# Changing a nanobody against a Flavobacterium DUF2059 domain-containing protein

Target: MKKKLLIMSMLFGVFSFSNAQSIGDLTKSANSTASKAASAATNSFDVAGIANQVMGLLSPKLKLSESQKPLVNSLVNELLNKKKNILPTAVSDKAGYASKMTAIRDLFPAKMKKIIKPEQYTALLGLLPKSASSPSVLTKMLY

Starting nanobody, numbered sequentially: QVQLQESGGGLVQAGGSLRLSCAASGNISSISYMGWYRQAPGKEREFVAAIFWDGMIVYADSVKGRFTISRDNAKNTVYLQMNSLKPEDTAVYYCASNSPDYWGQGTQVTVSS

The two are predicted to dock like this:
Amino acid sequence: MKKKLLIMSMLFGVFSFSNAQSIGDLTKSANSTASKAASAATNSFDVAGIANQVMGLLSPKLKLSESQKPLVNSLVNELLNKKKNILPTAVSDKAGYASKMTAIRDLFPAKMKKIIKPEQYTALLGLLPKSASSPSVLTKMLY
Amino acid sequence: QVQLQESGGGLVQAGGSLRLSCAASGNISSISYMGWYRQAPGKEREFVAAIFWDGMIVYADSVKGRFTISRDNAKNTVYLQMNSLKPEDTAVYYCASNSPDYWGQGTQVTVSS
Repeated sequence: MKKKLLIMSMLFGVFSFSNAQSIGDLTKSANSTASKAASAATNSFDVAGIANQVMGLLSPKLKLSESQKPLVNSLVNELLNKKKNILPTAVSDKAGYASKMTAIRDLFPAKMKKIIKPEQYTALLGLLPKSASSPSVLTKMLY
Repeated sequence: QVQLQESGGGLVQAGGSLRLSCAASGNISSISYMGWYRQAPGKEREFVAAIFWDGMIVYADSVKGRFTISRDNAKNTVYLQMNSLKPEDTAVYYCASNSPDYWGQGTQVTVSS
């Protein structure tokens, strides 16, 4: 029931739940809610399913070649696994999460540029989501 | 144009090791990565490993921890050290480079049980 705490809060300010044991019940309740939301987001993050959706978009839109498809798929899976590993911190360490997701957002086009031709790269740039609210399947990987 | 030449394939017992080499020649300044792919009989070609000019390395999950890709920049050669080989690793191994796709002729690796 903390659906709005799900990964939609991709770019964080410095809002964090630091806790002191002396006020444990209030802090514990707030941290427990955030922890449940982070755990639910992590548990529902289907790397294989999202990778298939991302490849379903990228392969035809970029016209990926035989040699490019498996390499792009490996990159997509790598980045999705990196995101899955940091998802538990999305609420408890918003600044840390935002920093690590920014790195993924920078890394994806940089690594893709090394795999694909210039015209394919231009097409990729047109597909990149601009914010966490973008309806693109790429938002699931990059925000 | 880029030409890729594989070598180092052969027959090896399960648990053994082989080292594949891929030498690149021609317009090698256009290469941003070199990689290894393999194709077993009746199967689709699959990715094995790649090394990028900036040193980034990617492995398929099935070979992580057993295979190591490396590059000798002076020789424009990429190596695939294959350890702890399994019968499932039996395939023709192809070297490839990026855009446009260049492929070697392939080298047979056979792992007997």

Every structure and binding outcome here came from prediction, not measurement.

## V58→N

In the starting design, the first incumbent, CDR2 residue V58 only grazed target S74. The modeled change to asparagine appeared to leave binding unaffected. N58 found no lasting partner, suggesting that valine had contributed little. The incumbent stayed.

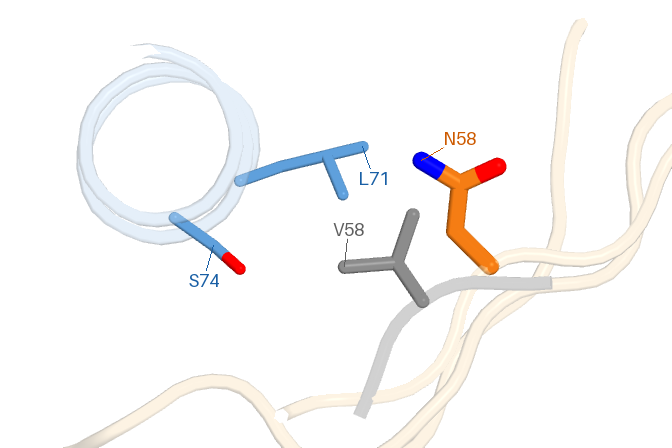
V58→N beside target L71 and S74, with the old side chain gray, the new one orange and target residues blue. These views use one predicted model apiece and draw its polar contacts as dashes; some don't hold up in repeat predictions, and the text doesn't count them.

## Y33→G and D101→S

Y33 in CDR1 lay against target L71 and I115, while D101 in CDR3 hydrogen-bonded to target S65 and S67. The predicted annotation for this pair was strongly affinity-reducing, and it was dropped. No reliable pose emerged. Both an aromatic ring and a carboxylate had gone, so neither could be singled out.

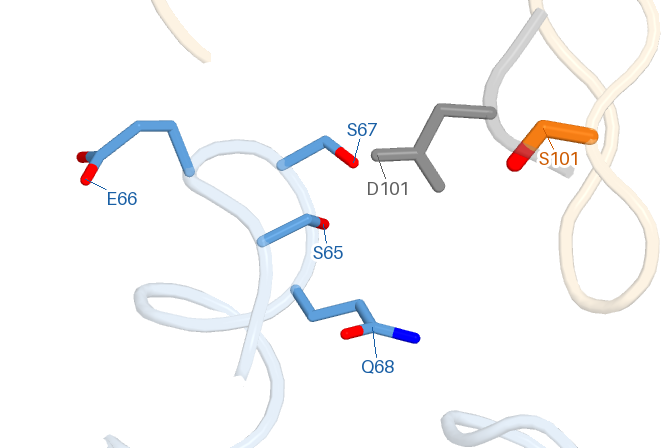
D101→S beside target S65, E66, S67 and Q68.

## D101→S

This mutant changed only D101, the partner of target S65 and S67. The bottom line was poorer predicted binding, and the incumbent remained. The pose was again uncertain. Serine, short and uncharged, probably could not replace a carboxylate accepting hydrogen bonds from that loop.

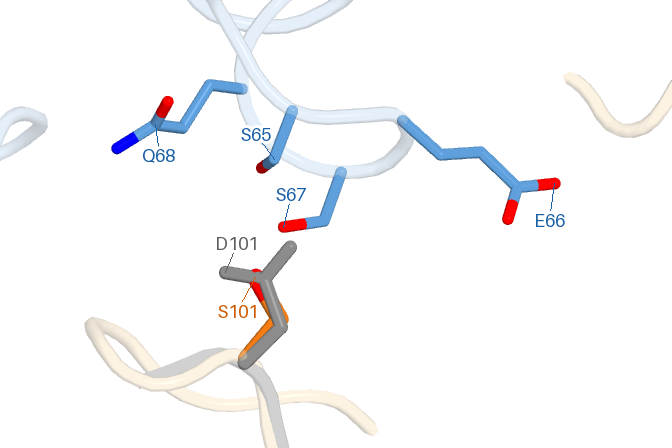
D101→S, overlaid on the earlier design's pose, near target S65, E66, S67 and Q68.

## F52→Y

F52 in CDR2 rested against target K114 and I115. The computed effect of adding a hydroxyl was detrimental, so phenylalanine stayed. The mutant could not be placed confidently; perhaps a polar tip suited this largely nonpolar contact poorly.

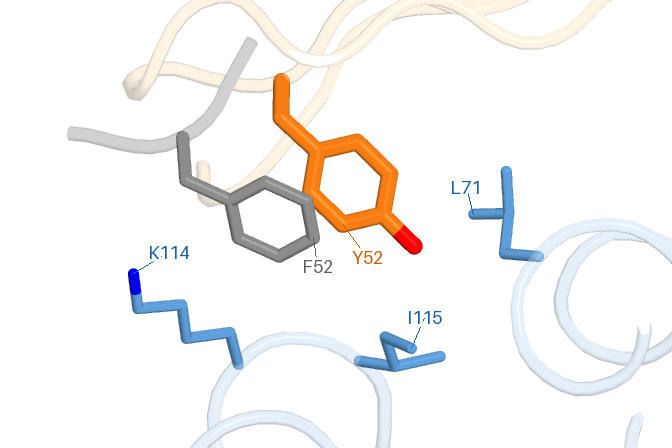
F52→Y beside target L71, K114 and I115.

## N98→S

N98 in CDR3 had no persistent target contact. Predicted binding after the change to serine was stronger, making this mutant the incumbent. S98 had no steady partner in this model either, but binder D101 gained a hydrogen bond to the backbone of target E66, and binder W103 also met E66. The smaller side chain may have let its neighbors settle closer.

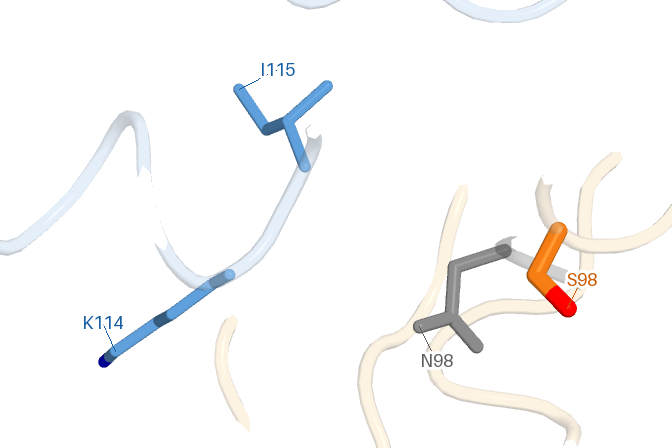
N98→S, with target K114 and I115.

## D101→H

Binder D101 now hydrogen-bonded to target S65 and S67 and to the backbone of E66 and S67. The histidine mutant was predicted to bind far worse and was discarded. It had no dependable pose, plausibly because a bulky ring could not reproduce the carboxylate's geometry.

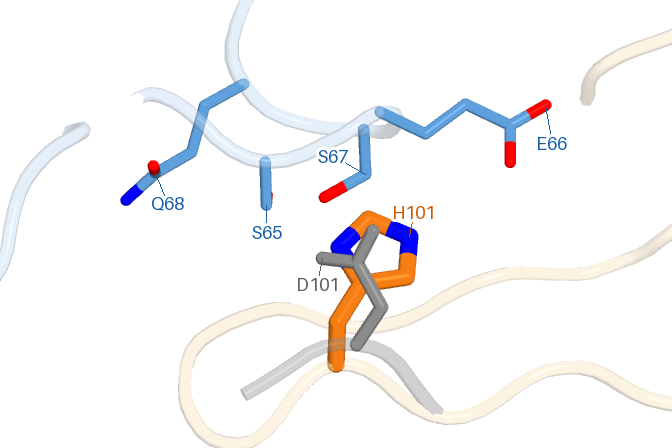
D101→H, overlaid on the earlier design's pose, near target S65, E66, S67 and Q68.

## Y33→H and D54→S

Binder Y33 touched target L71 and I115 and hydrogen-bonded to S67; D54 in CDR2 formed a salt bridge with target K114. Modeled together, the changes appeared to impair binding severely, and neither was kept. No convincing pose was found. The more polar ring, the missing charge or both could have been responsible.

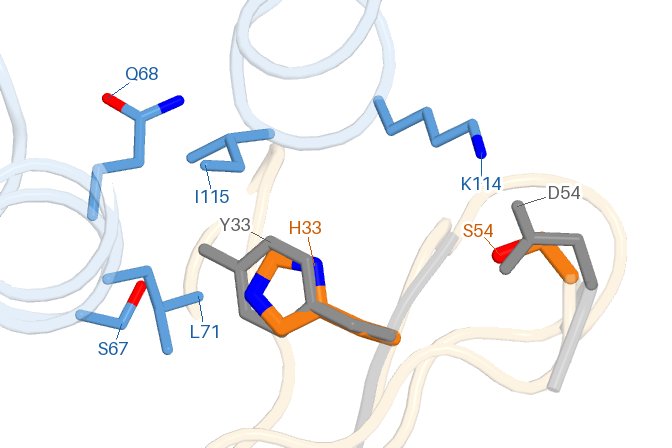
Y33→H and D54→S amid target S67, Q68, L71, K114 and I115.

## D54→L and D101→N

These binder aspartates held target K114 and the S65–S67 loop, respectively. The pair was annotated as sharply reducing predicted affinity and was set aside. Its placement was unresolved. Asparagine kept aspartate's shape without its charge, but the accompanying leucine prevented a separate verdict.

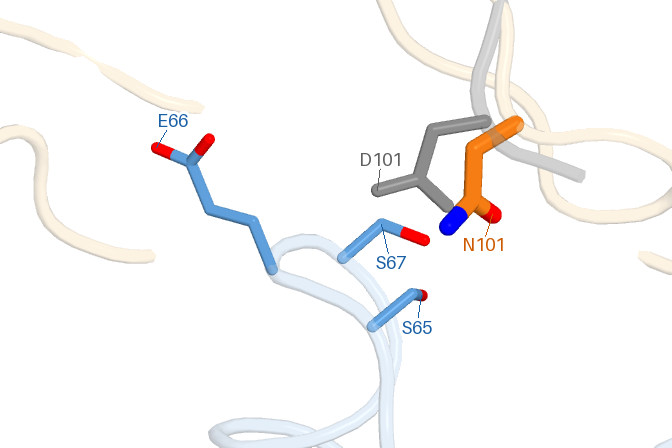
D101→N, overlaid on the earlier design's pose, near target S65, E66 and S67.

## Y33→F

Binder Y33 combined ring contacts to target L71 and I115 with a hydrogen bond to S67. The bottom line on removing its hydroxyl was much poorer predicted binding, so the incumbent stood. F33 touched S67 and L71 but lost both the hydrogen bond and I115, which may have loosened CDR1's hold.

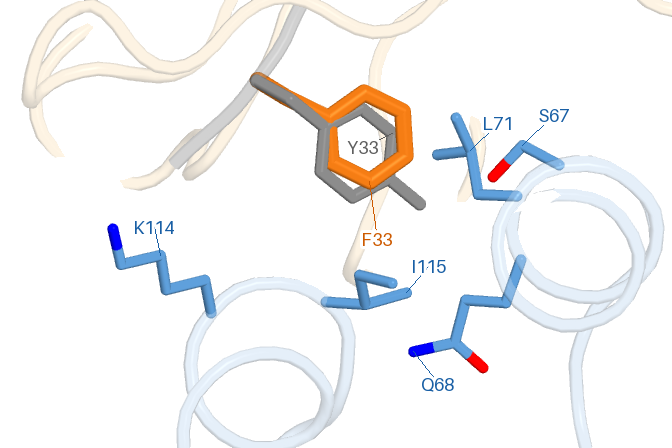
Y33→F amid target S67, Q68, L71, K114 and I115.

## S32→N and Y33→F

In the incumbent's CDR1, S32 had no stable partner, and Y33 still met target S67, L71 and I115. The computed effect of this pair was favorable, and both changes were carried forward. N32 hydrogen-bonded to the backbone of target K114, while F33 lay against L71 and I115.

Since Y33→F alone had fared badly, asparagine made the difference in this background, perhaps by holding the loop where the ring could reach I115. S32→N was never tried alone.

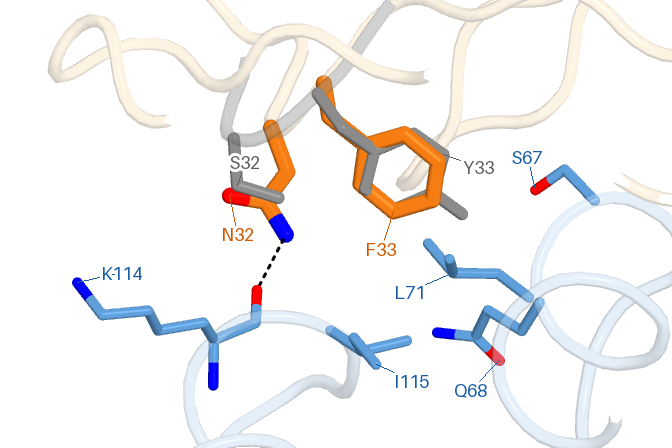
S32→N and Y33→F amid target S67, Q68, L71, K114 and I115.

## D101→M

Binder D101 retained its hydrogen bonds to the target's S65–S67 loop. Predicted binding after the change to methionine was far weaker, and aspartate stayed. No trustworthy pose resulted. As with serine and histidine, the likely problem was losing a compact, charged acceptor.

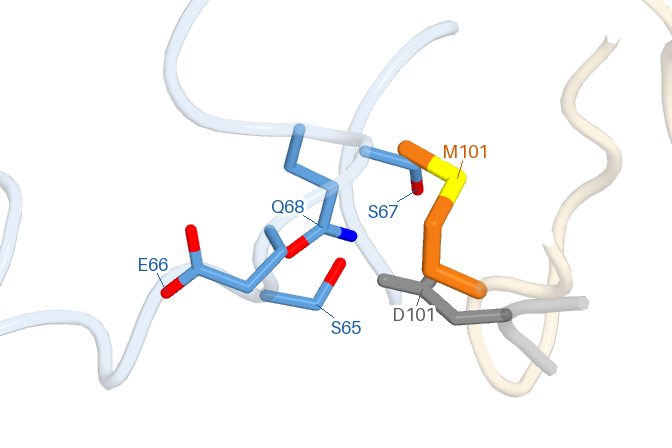
D101→M, overlaid on the earlier design's pose, near target S65, E66, S67 and Q68.

## V58→I and P100→A

Binder V58 just brushed target L71, and P100 in CDR3 had no regular contact. This mutant was predicted to bind worse and was not retained. I58 only skimmed L71 and S74, and A100 remained unengaged. Some contacts appeared elsewhere, but binder N32 lost its bond to target K114, and framework Y37 and F47 lost target P70 and S74, respectively. Either the larger side chain or a more flexible CDR3 might have unsettled the fit.

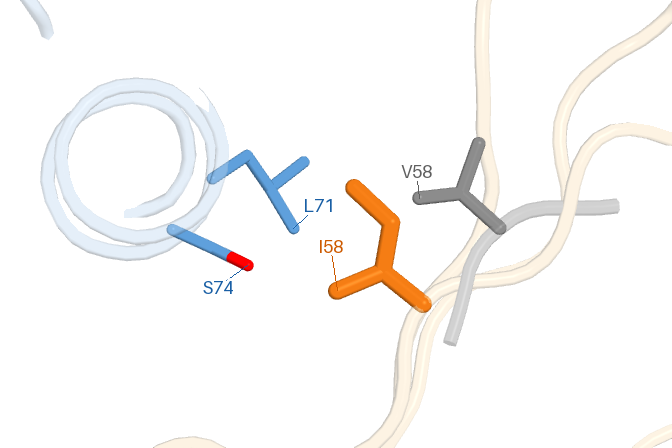
V58→I beside target L71 and S74.

## F52→I and S98→L

Binder F52 leaned on target K114 and I115, and in this incumbent S98 hydrogen-bonded to target S67. The modeled changes appeared to impair binding greatly and were rejected. The pose shifted: I52 had no consistent contact, while L98 pressed against S67 and Q68 without the hydrogen bond. Losing the ring's reach or crowding the polar loop could each have contributed.

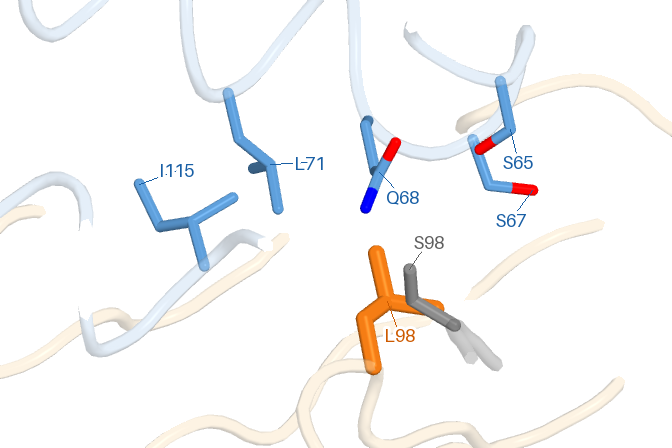
S98→L amid target S65, S67, Q68, L71 and I115.

## S98→D

Here only binder S98, the partner of target S67, changed. The predicted annotation was affinity-reducing, leaving the incumbent in place. D98 hydrogen-bonded to target S65 and S67 and touched Q68, but binder D101 lost S65, N32 lost K114 and F33 lost I115. The new carboxylate may have competed with D101, so forming hydrogen bonds was not enough.

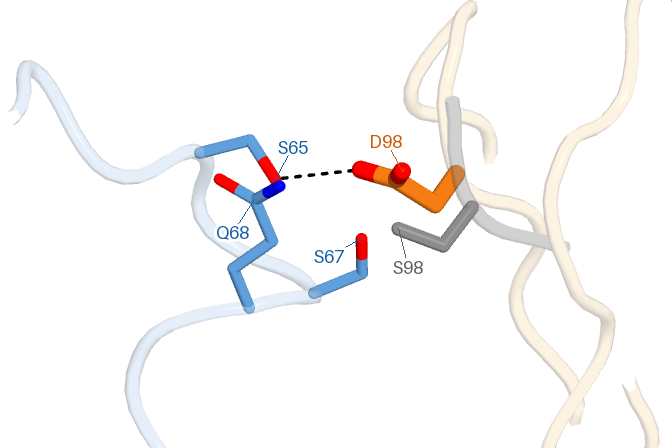
S98→D beside target S65, S67 and Q68.

## V58→Y

Binder V58 made only glancing contact with target L71. The bottom line on tyrosine was improved predicted binding, and this mutant became the incumbent. Y58 spread across target L71, S74 and L75 and hydrogen-bonded to E78. Its long, polar-tipped ring probably reached helix surface that valine, asparagine and isoleucine could not cover.

Elsewhere, framework R45 gained a salt bridge with target E66, binder A50 met L71 and F33 met S67. Binder N32 lost its bond to K114, Y37 lost P70 and F47 lost S74.

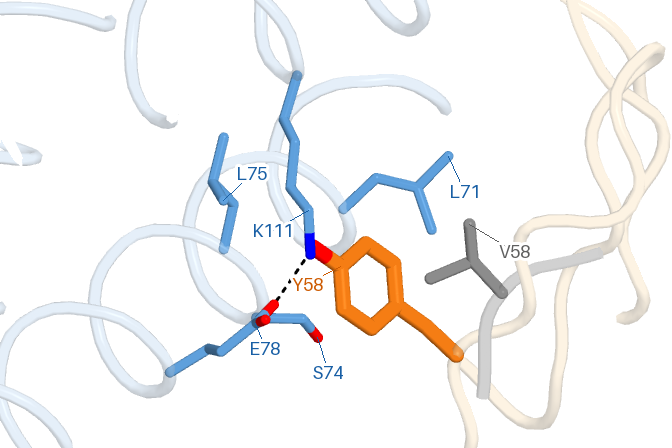
V58→Y amid target L71, S74, L75, E78 and K111.

## A96→H

A96 in CDR3 lightly touched target S67. The computed effect of histidine was highly detrimental, so alanine stayed. H96 still only grazed S67, while the binder's R45 salt bridge, A50–L71 contact and F33–S67 contact disappeared, although Y37 regained target P70. The added bulk may have displaced neighboring residues.

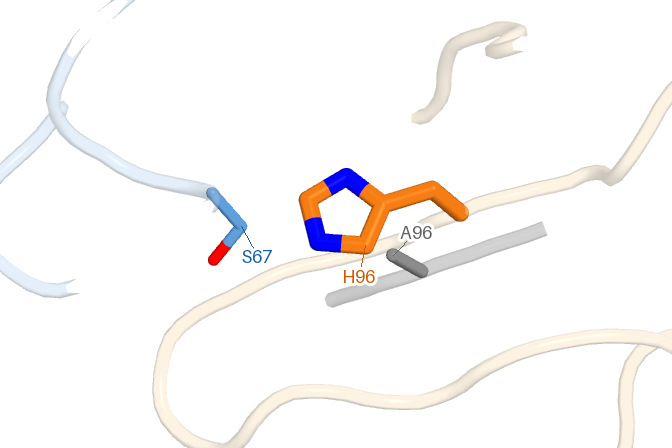
A96→H beside target S67.

## D54→L

Binder D54 lay against target K114 and formed a salt bridge with it. Predicted binding after the change to leucine was much weaker, and the incumbent was kept. The mutant had no credible pose. This isolated change suggested that the lysine needed an oppositely charged partner, consistent with both earlier mutants lacking D54.

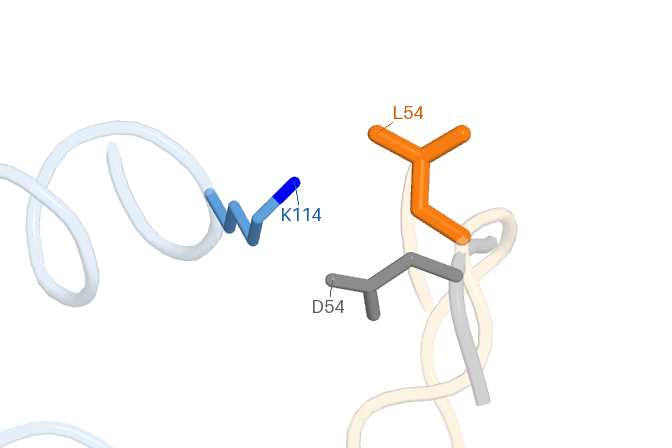
D54→L beside target K114.

## The final design and what the target favored

The best design carried S32→N, Y33→F, V58→Y and N98→S. It had a confidently modeled interface and was predicted to bind far better than the start.

Final sequence: QVQLQESGGGLVQAGGSLRLSCAASGNISSINFMGWYRQAPGKEREFVAAIFWDGMIYYADSVKGRFTISRDNAKNTVYLQMNSLKPEDTAVYYCASSSPDYWGQGTQVTVSS

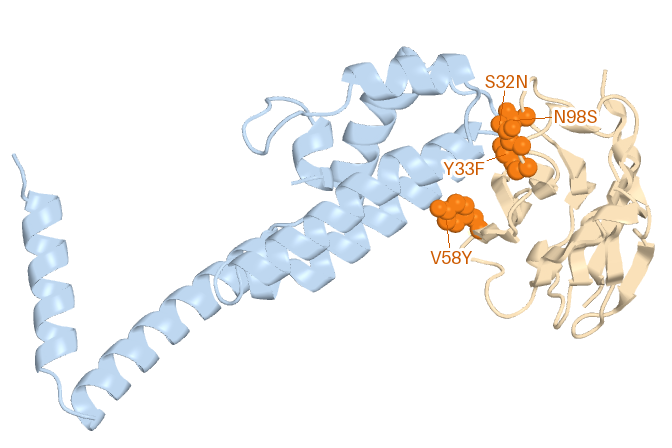
The final complex, with the target pale blue, the binder pale orange and side chains differing from the start as orange spheres.

The predictions favored aspartates at binder 101, facing the target's S65–S67 loop, and at binder 54, facing K114. Framework Y37, R45 and W103 also engaged that loop, but were never varied.

On the target's helices, the predictions favored aromatic rings: binder F52 against L71, K114 and I115, and Y58 across L71, S74 and L75 with its hydroxyl at E78. F33, beside target S67 and L71, was favored only together with N32, even though the final model lacked N32's hydrogen bond.

Small side chains suited binder 96 and 98, with S98 finally hydrogen-bonding to target Q68. The predictions argued against replacing either aspartate, adding a hydroxyl at 52, removing the one at 33 on its own, or crowding the target's loop with bulk at 96 or another carboxylate at 98.